User: A serine sits among the greasy side chains of a helix in my target, a LysR family transcriptional regulator from Micromonospora.

Target: MRLGLPPDGIDRHDESHYSDDCLVMTSQAEPVDIRGYQVNERELQAFVAVAEHGRMDMAARALGYSQPAVSYQIKCLEMTLGTKLFVRTSAGVTLTRSGALMLPSVQAVLTLMRGIKATTADLALAG

Starting minibinder: MSEEEIQKIILSLLLAKLKDPNMSKAELKKILLKEFGNDPDARAFITKLVDTYEDFLAENQKQ

Predicted structure:
């Protein structure tokens, strides 16, 4: 006699929940790194693109990512910073107060992380 | 300096501004130098980062 007790409420595929994609950094990546102690350029790019477009789908298209990838990168960044940067609206998303404060900071940081200026004019004046 | 250290310094800057959005440039440098300032290269990077970051903020706040 077999028991045939079907489980309920939990699919075996439910491991596909949310947290896996934070480990997508597979290069010499080590999951033991302090994931809350660093930010990567993709997360910052996603933040700026979403802030500029006001919509996840438009930001994803501009970056060449899928919308779920962009949404996940925003969520990872919010977890790392410990605050929400966007709120959902009927038209898309809008910045929270923290998000609005962070936007210029992230834009500046992205410029420095890339270390590339098409011309030297901006940096030459700083030096 | 490694990329990893740069990312950590950037994260610390962002977190500090979230906790105190009115923090002065001098205070921000002080916090970052306290955490990472043992390395002269890190000290130079932090100084440049904070100065450049505050200039971007000032430019974006021209209202």
């Amino acid at each position: 006699m077999r028991l045939g007790l079907p489980p309920d409420g939990i699919d075996r595929h439910d491991e596909s929940h949310y947290s896996d994609d934070c480990l997508v950094m597979t290069s010499q990546a080590e999951p033991v790194d302090i994931r809350g102690y660093q930010v990567n350029e993709r997360e910052l790019q996603a933040f700026v693109a979403v802030a500029e477009h006001g919509r996840m789908d438009m930001a994803a298209r501009a970056l060449g990512y899928s919308q779920p990838a962009v949404s996940y990168q925003i969520k990872c960044l919010e977890m790392t910073l410990g605050t929400k940067l966007f709120v959902r609206t009927s038209a898309g998303v809008t910045l929270t107060r923290s998000g609005a404060l962070m936007l210029p900071s992230v834009q500046a940081v992205l410029t420095l992380m890339r270390g590339i200026k098409a011309t030297t004019a901006d940096l030459a004046l700083a030096g | 300096m490694s990329e990893e250290e740069i990312q950590k310094i950037i994260l610390s800057l962002l977190l500090a501004k979230l906790k105190d959005p009115n923090m002065s440039k001098a205070e921000l440098k002080k916090i970052l130098l306290k955490e990472f300032g043992n390395d002269p290269d890190a000290r130079a990077f932090i100084t440049k980062l904070v100065d450049t970051y505050e200039d971007f903020l000032a430019e974006n706040q021209k209202q």

How does the binder meet that serine?

Reply: Binder Y53 hydrogen-bonds to it, target S105, while binder helices 1 and 3 cover the surrounding hydrophobic surface. All structures and binding effects here are computed predictions, not measurements.

User: Binder L13 in helix 1 and K48 in helix 3 make no steady target contact. Which binds more tightly, the L13I, K48Q variant or the start?

Reply: The variant, by a large predicted margin, so both mutations carry forward. Neither new residue contacts the target steadily, but binder I6 gains target I116 and binder L14 gains V106 and V109, while binder Q7 leaves V39. The effect may be indirect, and neither mutation can be credited alone.

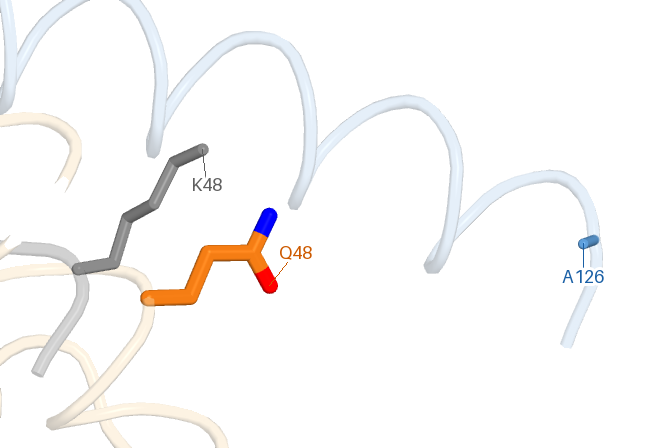
K48Q near target A126, with the old side chain gray, the new orange and target residues blue. Each close-up shows one of several predicted models, with close polar atoms joined by dashes; some don't hold up in repeat predictions, and the text doesn't count them.

User: Binder E4 in helix 1 grazes target Q38, and Y53 in helix 3 contacts A108, V109 and L112 besides S105. Where does E4D with Y53I land relative to the best design so far?

Reply: Far below it in predicted binding. D4 hydrogen-bonds to target Q38, but I53 keeps only A108 and V109. Losing tyrosine's hydroxyl and broad ring is a plausible cause.

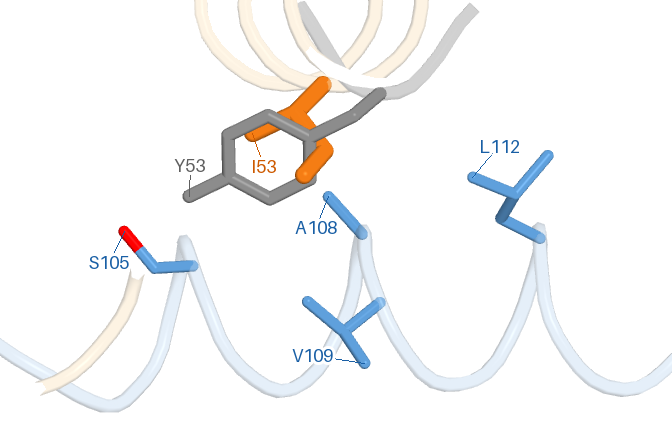
Y53I with target S105, A108, V109 and L112.

User: Binder L57 in helix 3 rests on target P104. Is binding gained or reduced with L57N plus E4D?

Reply: Greatly reduced, the prediction says. Neither new residue holds a steady contact, and a polar amide probably suits proline's nonpolar ring poorly.

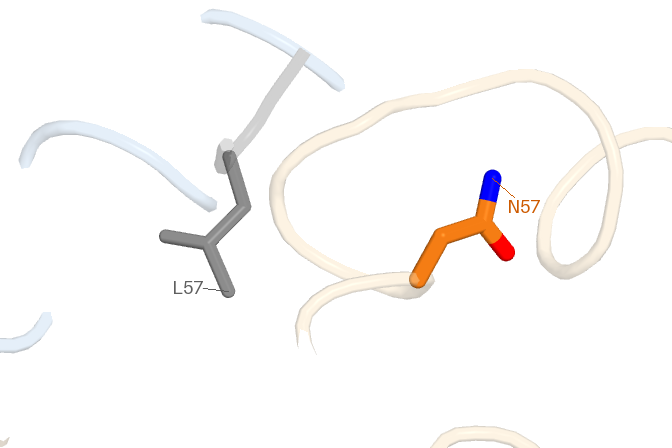
L57N, with the old binder laid onto the new pose and no target residue close enough to draw.

User: Binder L14 in helix 1 contacts target M102, S105, V106 and V109; F56 in helix 3 contacts A108, T111 and L112. How do you rate L14Y with F56Q for affinity?

Reply: Strongly negative, as modelled. The pose shifts, Y14 trades target S105 for L44, and Q56 loses L112. Crowding by tyrosine or glutamine's polarity could be responsible.

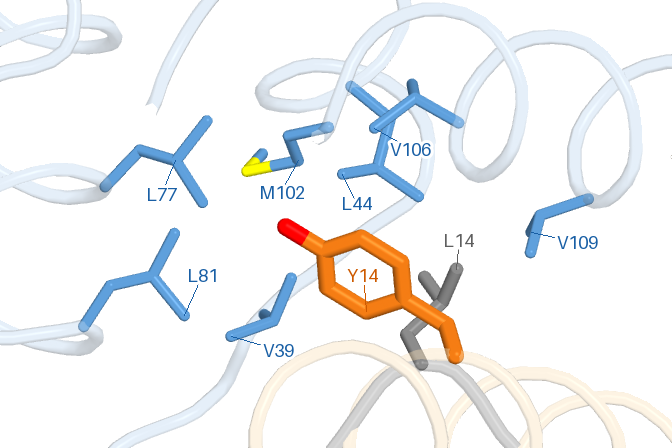
L14Y with target L44, M102, V106 and V109, the old binder laid onto the new pose.

User: Binder Q7 in helix 1 lies against target Q38. Does Q7N gain or lose affinity?

Reply: Neither; predicted affinity is conserved, and the mutation is not kept. N7 still meets target Q38, so the shorter amide seems sufficient.

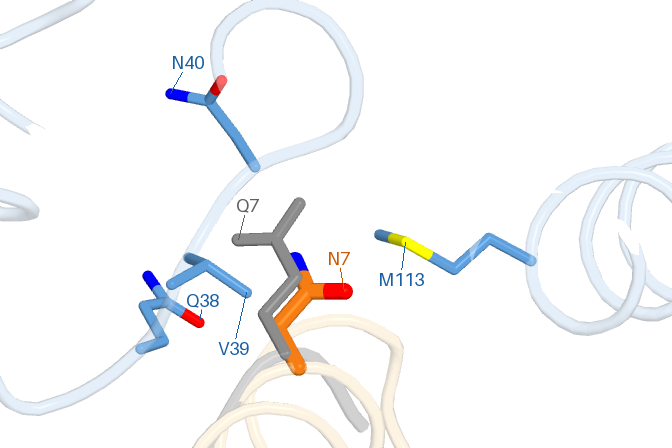
Q7N with target Q38, V39, N40 and M113.

User: Take E4D alone, at that glancing contact with target Q38. Does it or the best design so far bind more tightly?

Reply: They look equivalent in the prediction, so E4 stays. D4 also just brushes Q38. This points to Y53I and L57N as the likely causes of their variants' losses.

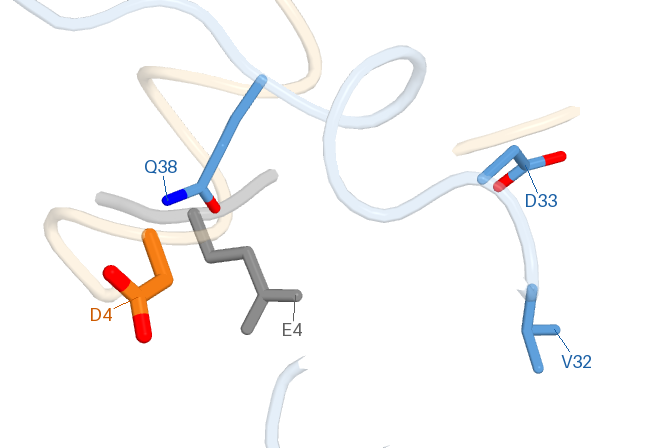
E4D with target V32, D33 and Q38.

User: Binder L18 in helix 1 touches target T83 and M102. Where does L18S with E4L land?

Reply: Far below the best design so far in predicted binding. The binder cannot be placed reliably, so contacts offer no explanation.

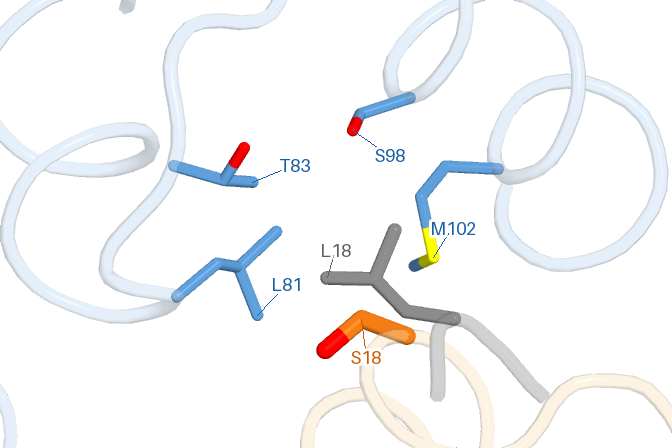
L18S with target L81, T83, S98 and M102.

User: Binder E3 in helix 1 skims target K117. Is binding gained or reduced with E3D?

Reply: It is predicted to be unchanged, and E3 stays. D3 has no steady contact, suggesting that this brush with lysine matters little.

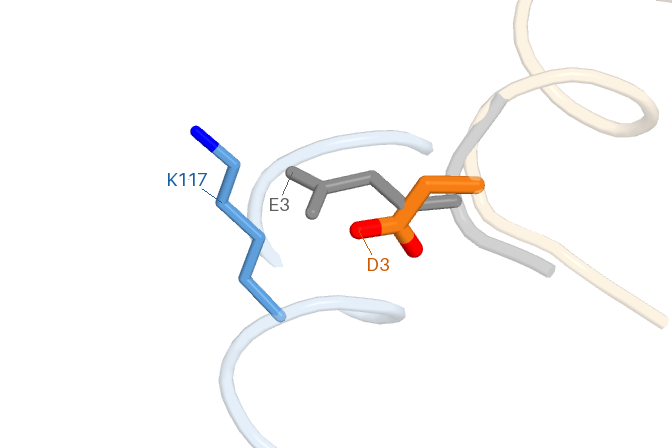
E3D with target K117.

User: Binder P21, in a loop, sits on target L101, and Q7 on Q38. Is Q7T with P21A positive, negative or null for affinity?

Reply: Very negative, by prediction. No trustworthy pose emerges. Proline may brace the loop and threonine tends to disfavor helices, but their effects are not separated.

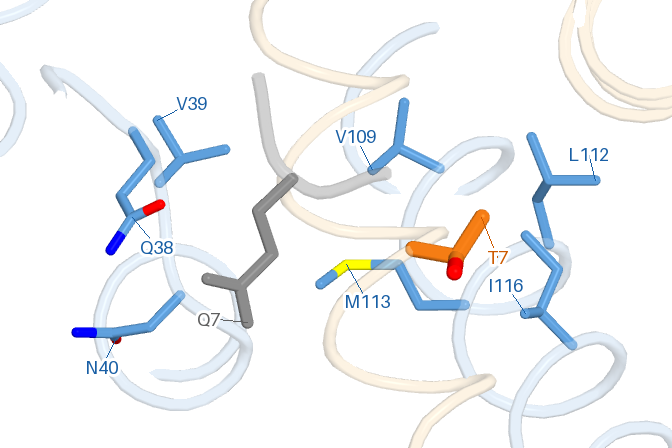
Q7T laid onto the earlier design's pose, near target Q38, V39, N40 and M113.

User: Binder Q61 in helix 3 touches target P104. Does Q61N gain or lose affinity when paired with L18F, beside target T83 and M102?

Reply: It loses predicted affinity. Both positions keep their partners and F18 adds target S98, but binder Q7 loses Q38 and binder L11 loses Y37. The larger ring might nudge helix 1.

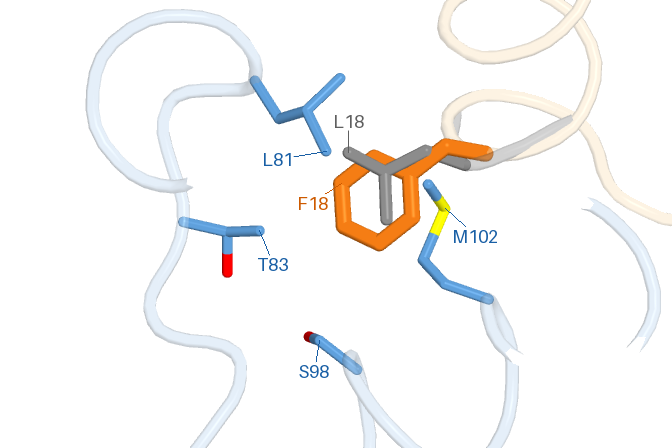
L18F with target L81, T83, S98 and M102.

User: Binder I10 in helix 1 nestles against target V109 and M113. Which binds more tightly, I10A or the best design so far?

Reply: The best design so far, by a wide computed margin. A10 only grazes target V39, V109 and M113, probably leaving hydrophobic space unfilled.

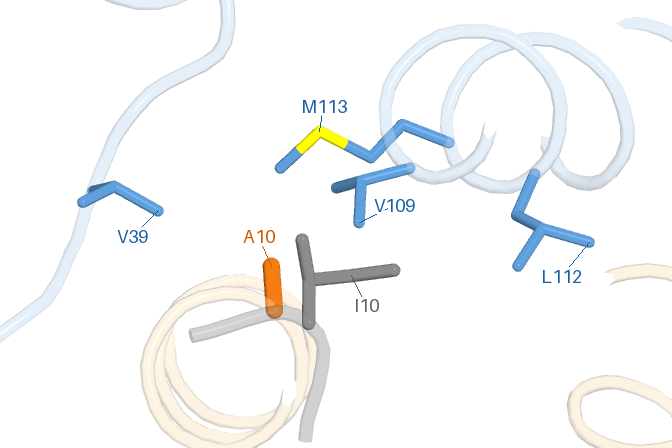
I10A with target V39, V109, L112 and M113.

User: Where does Q7D land, replacing the amide against target Q38?

Reply: Below the best design so far, as predicted. D7 still touches Q38, so contacts don't explain it. Since similarly sized asparagine is tolerated, the charge may be unwelcome.

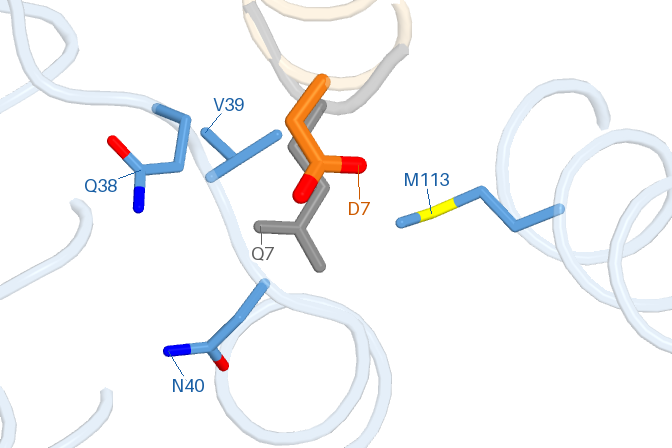
Q7D with target Q38, V39, N40 and M113.

User: Is binding gained or reduced with I10L, at the contact with target V109 and M113?

Reply: Gained, in the prediction, and I10L carries forward. L10 keeps both partners and adds target L112. Leucine's shape seems to fill this patch better than isoleucine's, while alanine falls short.

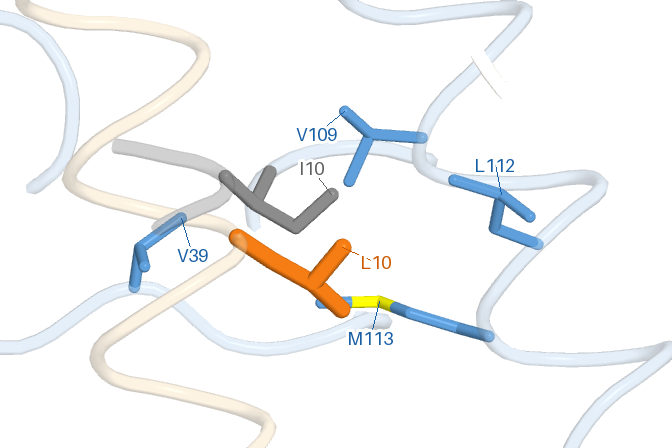
I10L with target V39, V109, L112 and M113.

User: In helix 3, binder T52 touches target L112, and N60 hydrogen-bonds to the backbone of target P104. How do you rate T52Y with N60I?

Reply: Strongly negative for expected affinity. Y52 adds target L123 and I60 adds Q107 and A108, but the hydrogen bond disappears. That loss, or tyrosine's bulk, may outweigh the extra packing.

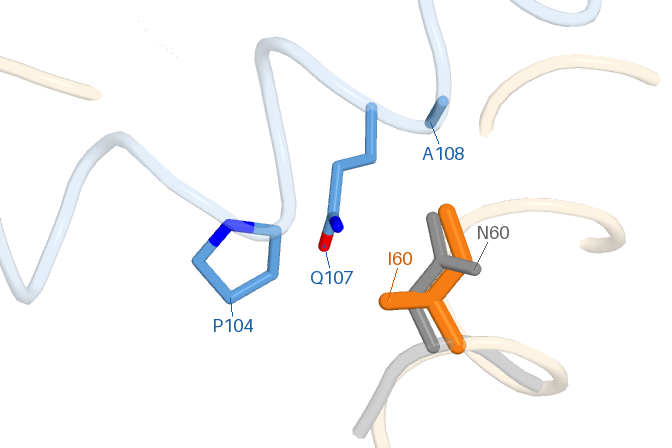
N60I with target P104, Q107 and A108.

User: Binder Q7 now just brushes target V39 and M113, while F56 covers A108, T111 and L112. Does Q7N with F56L gain or lose affinity?

Reply: It gains predicted affinity, and both mutations carry forward. N7 meets target Q38, and L56 keeps phenylalanine's partners. Leucine may fit more comfortably, but Q7N's neutral result predates I10L, so either could contribute.

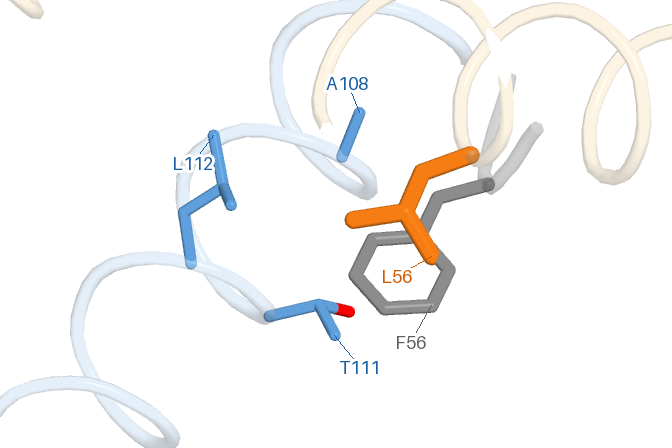
F56L with target A108, T111 and L112.

User: In helix 1, binder L15 touches target L81, and K19 has no steady partner. Which binds more tightly, L15K with K19R or the best design so far?

Reply: Neither, as modelled, so the pair is not kept. K15 grazes target G36, T80 and L81, and R19 remains unpartnered. Position 15 may be exposed enough to tolerate charge.

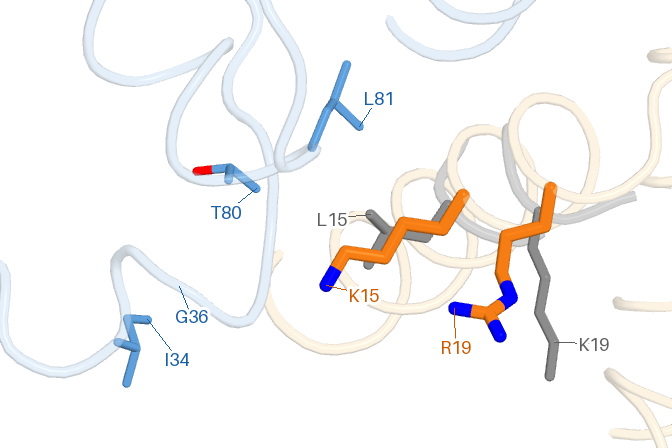
L15K and K19R with target I34, G36, T80 and L81.

User: Binder I6 in helix 1 touches target I116, and L14 still contacts M102, S105, V106 and V109. Where does I6Y with L14S land?

Reply: Far below the best design so far in predicted binding. The pose shifts, and Y6 hydrogen-bonds to the backbone of target L112, but S14 retains only V109. Lost leucine packing is a likely factor, though it is not isolated.

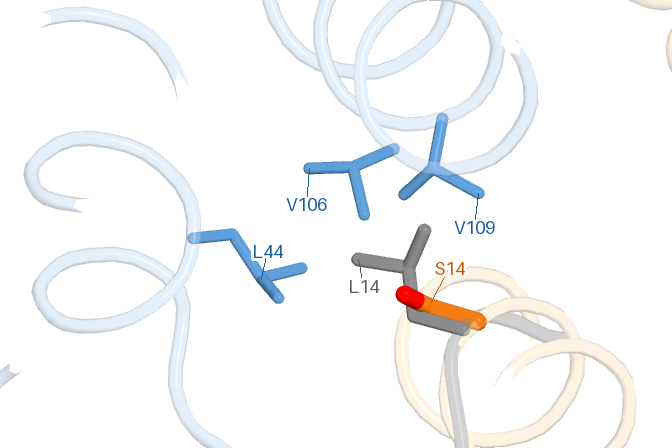
L14S with target L44, V106 and V109, the old binder laid onto the new pose.

User: Which design is best overall?

Reply: The one carrying Q7N, I10L, L13I, K48Q and F56L. It has a confidently modelled interface and is predicted to bind far better than the start.

Final design: MSEEEINKILLSILLAKLKDPNMSKAELKKILLKEFGNDPDARAFITQLVDTYEDLLAENQKQ

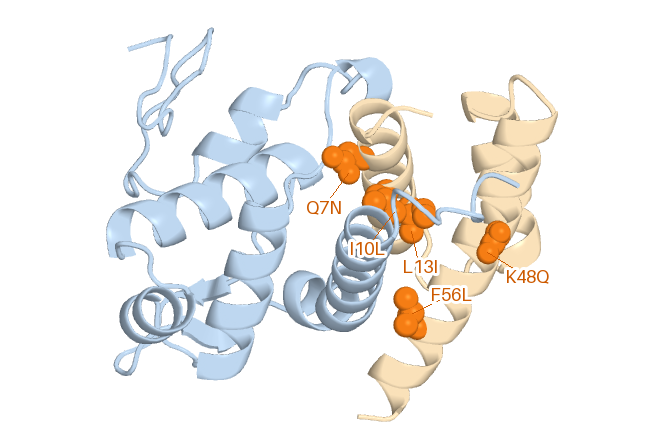
The final complex, target pale blue and binder pale orange, with side chains that differ from the start as orange spheres.

User: What does this target want from a binder?

Reply: The predictions favor leucines at binder positions 10, 11, 14 and 18, covering target V39, L81, M102, V109 and M113. On helix 3, they favor Y53 bonding to target S105, leucines at 56 and 57 over A108 and P104, and N60 bonding to the P104 backbone. Binder position 7 suits a neutral amide, while 3, 4, 15 and 19 tolerate some change.

They disfavor alanine at 10, aspartate at 7 and, probably, isoleucine at 53 and asparagine at 57. Paired mutations also caution against small polar or aromatic residues at 14 and 18, and against giving up the hydrogen bond at 60.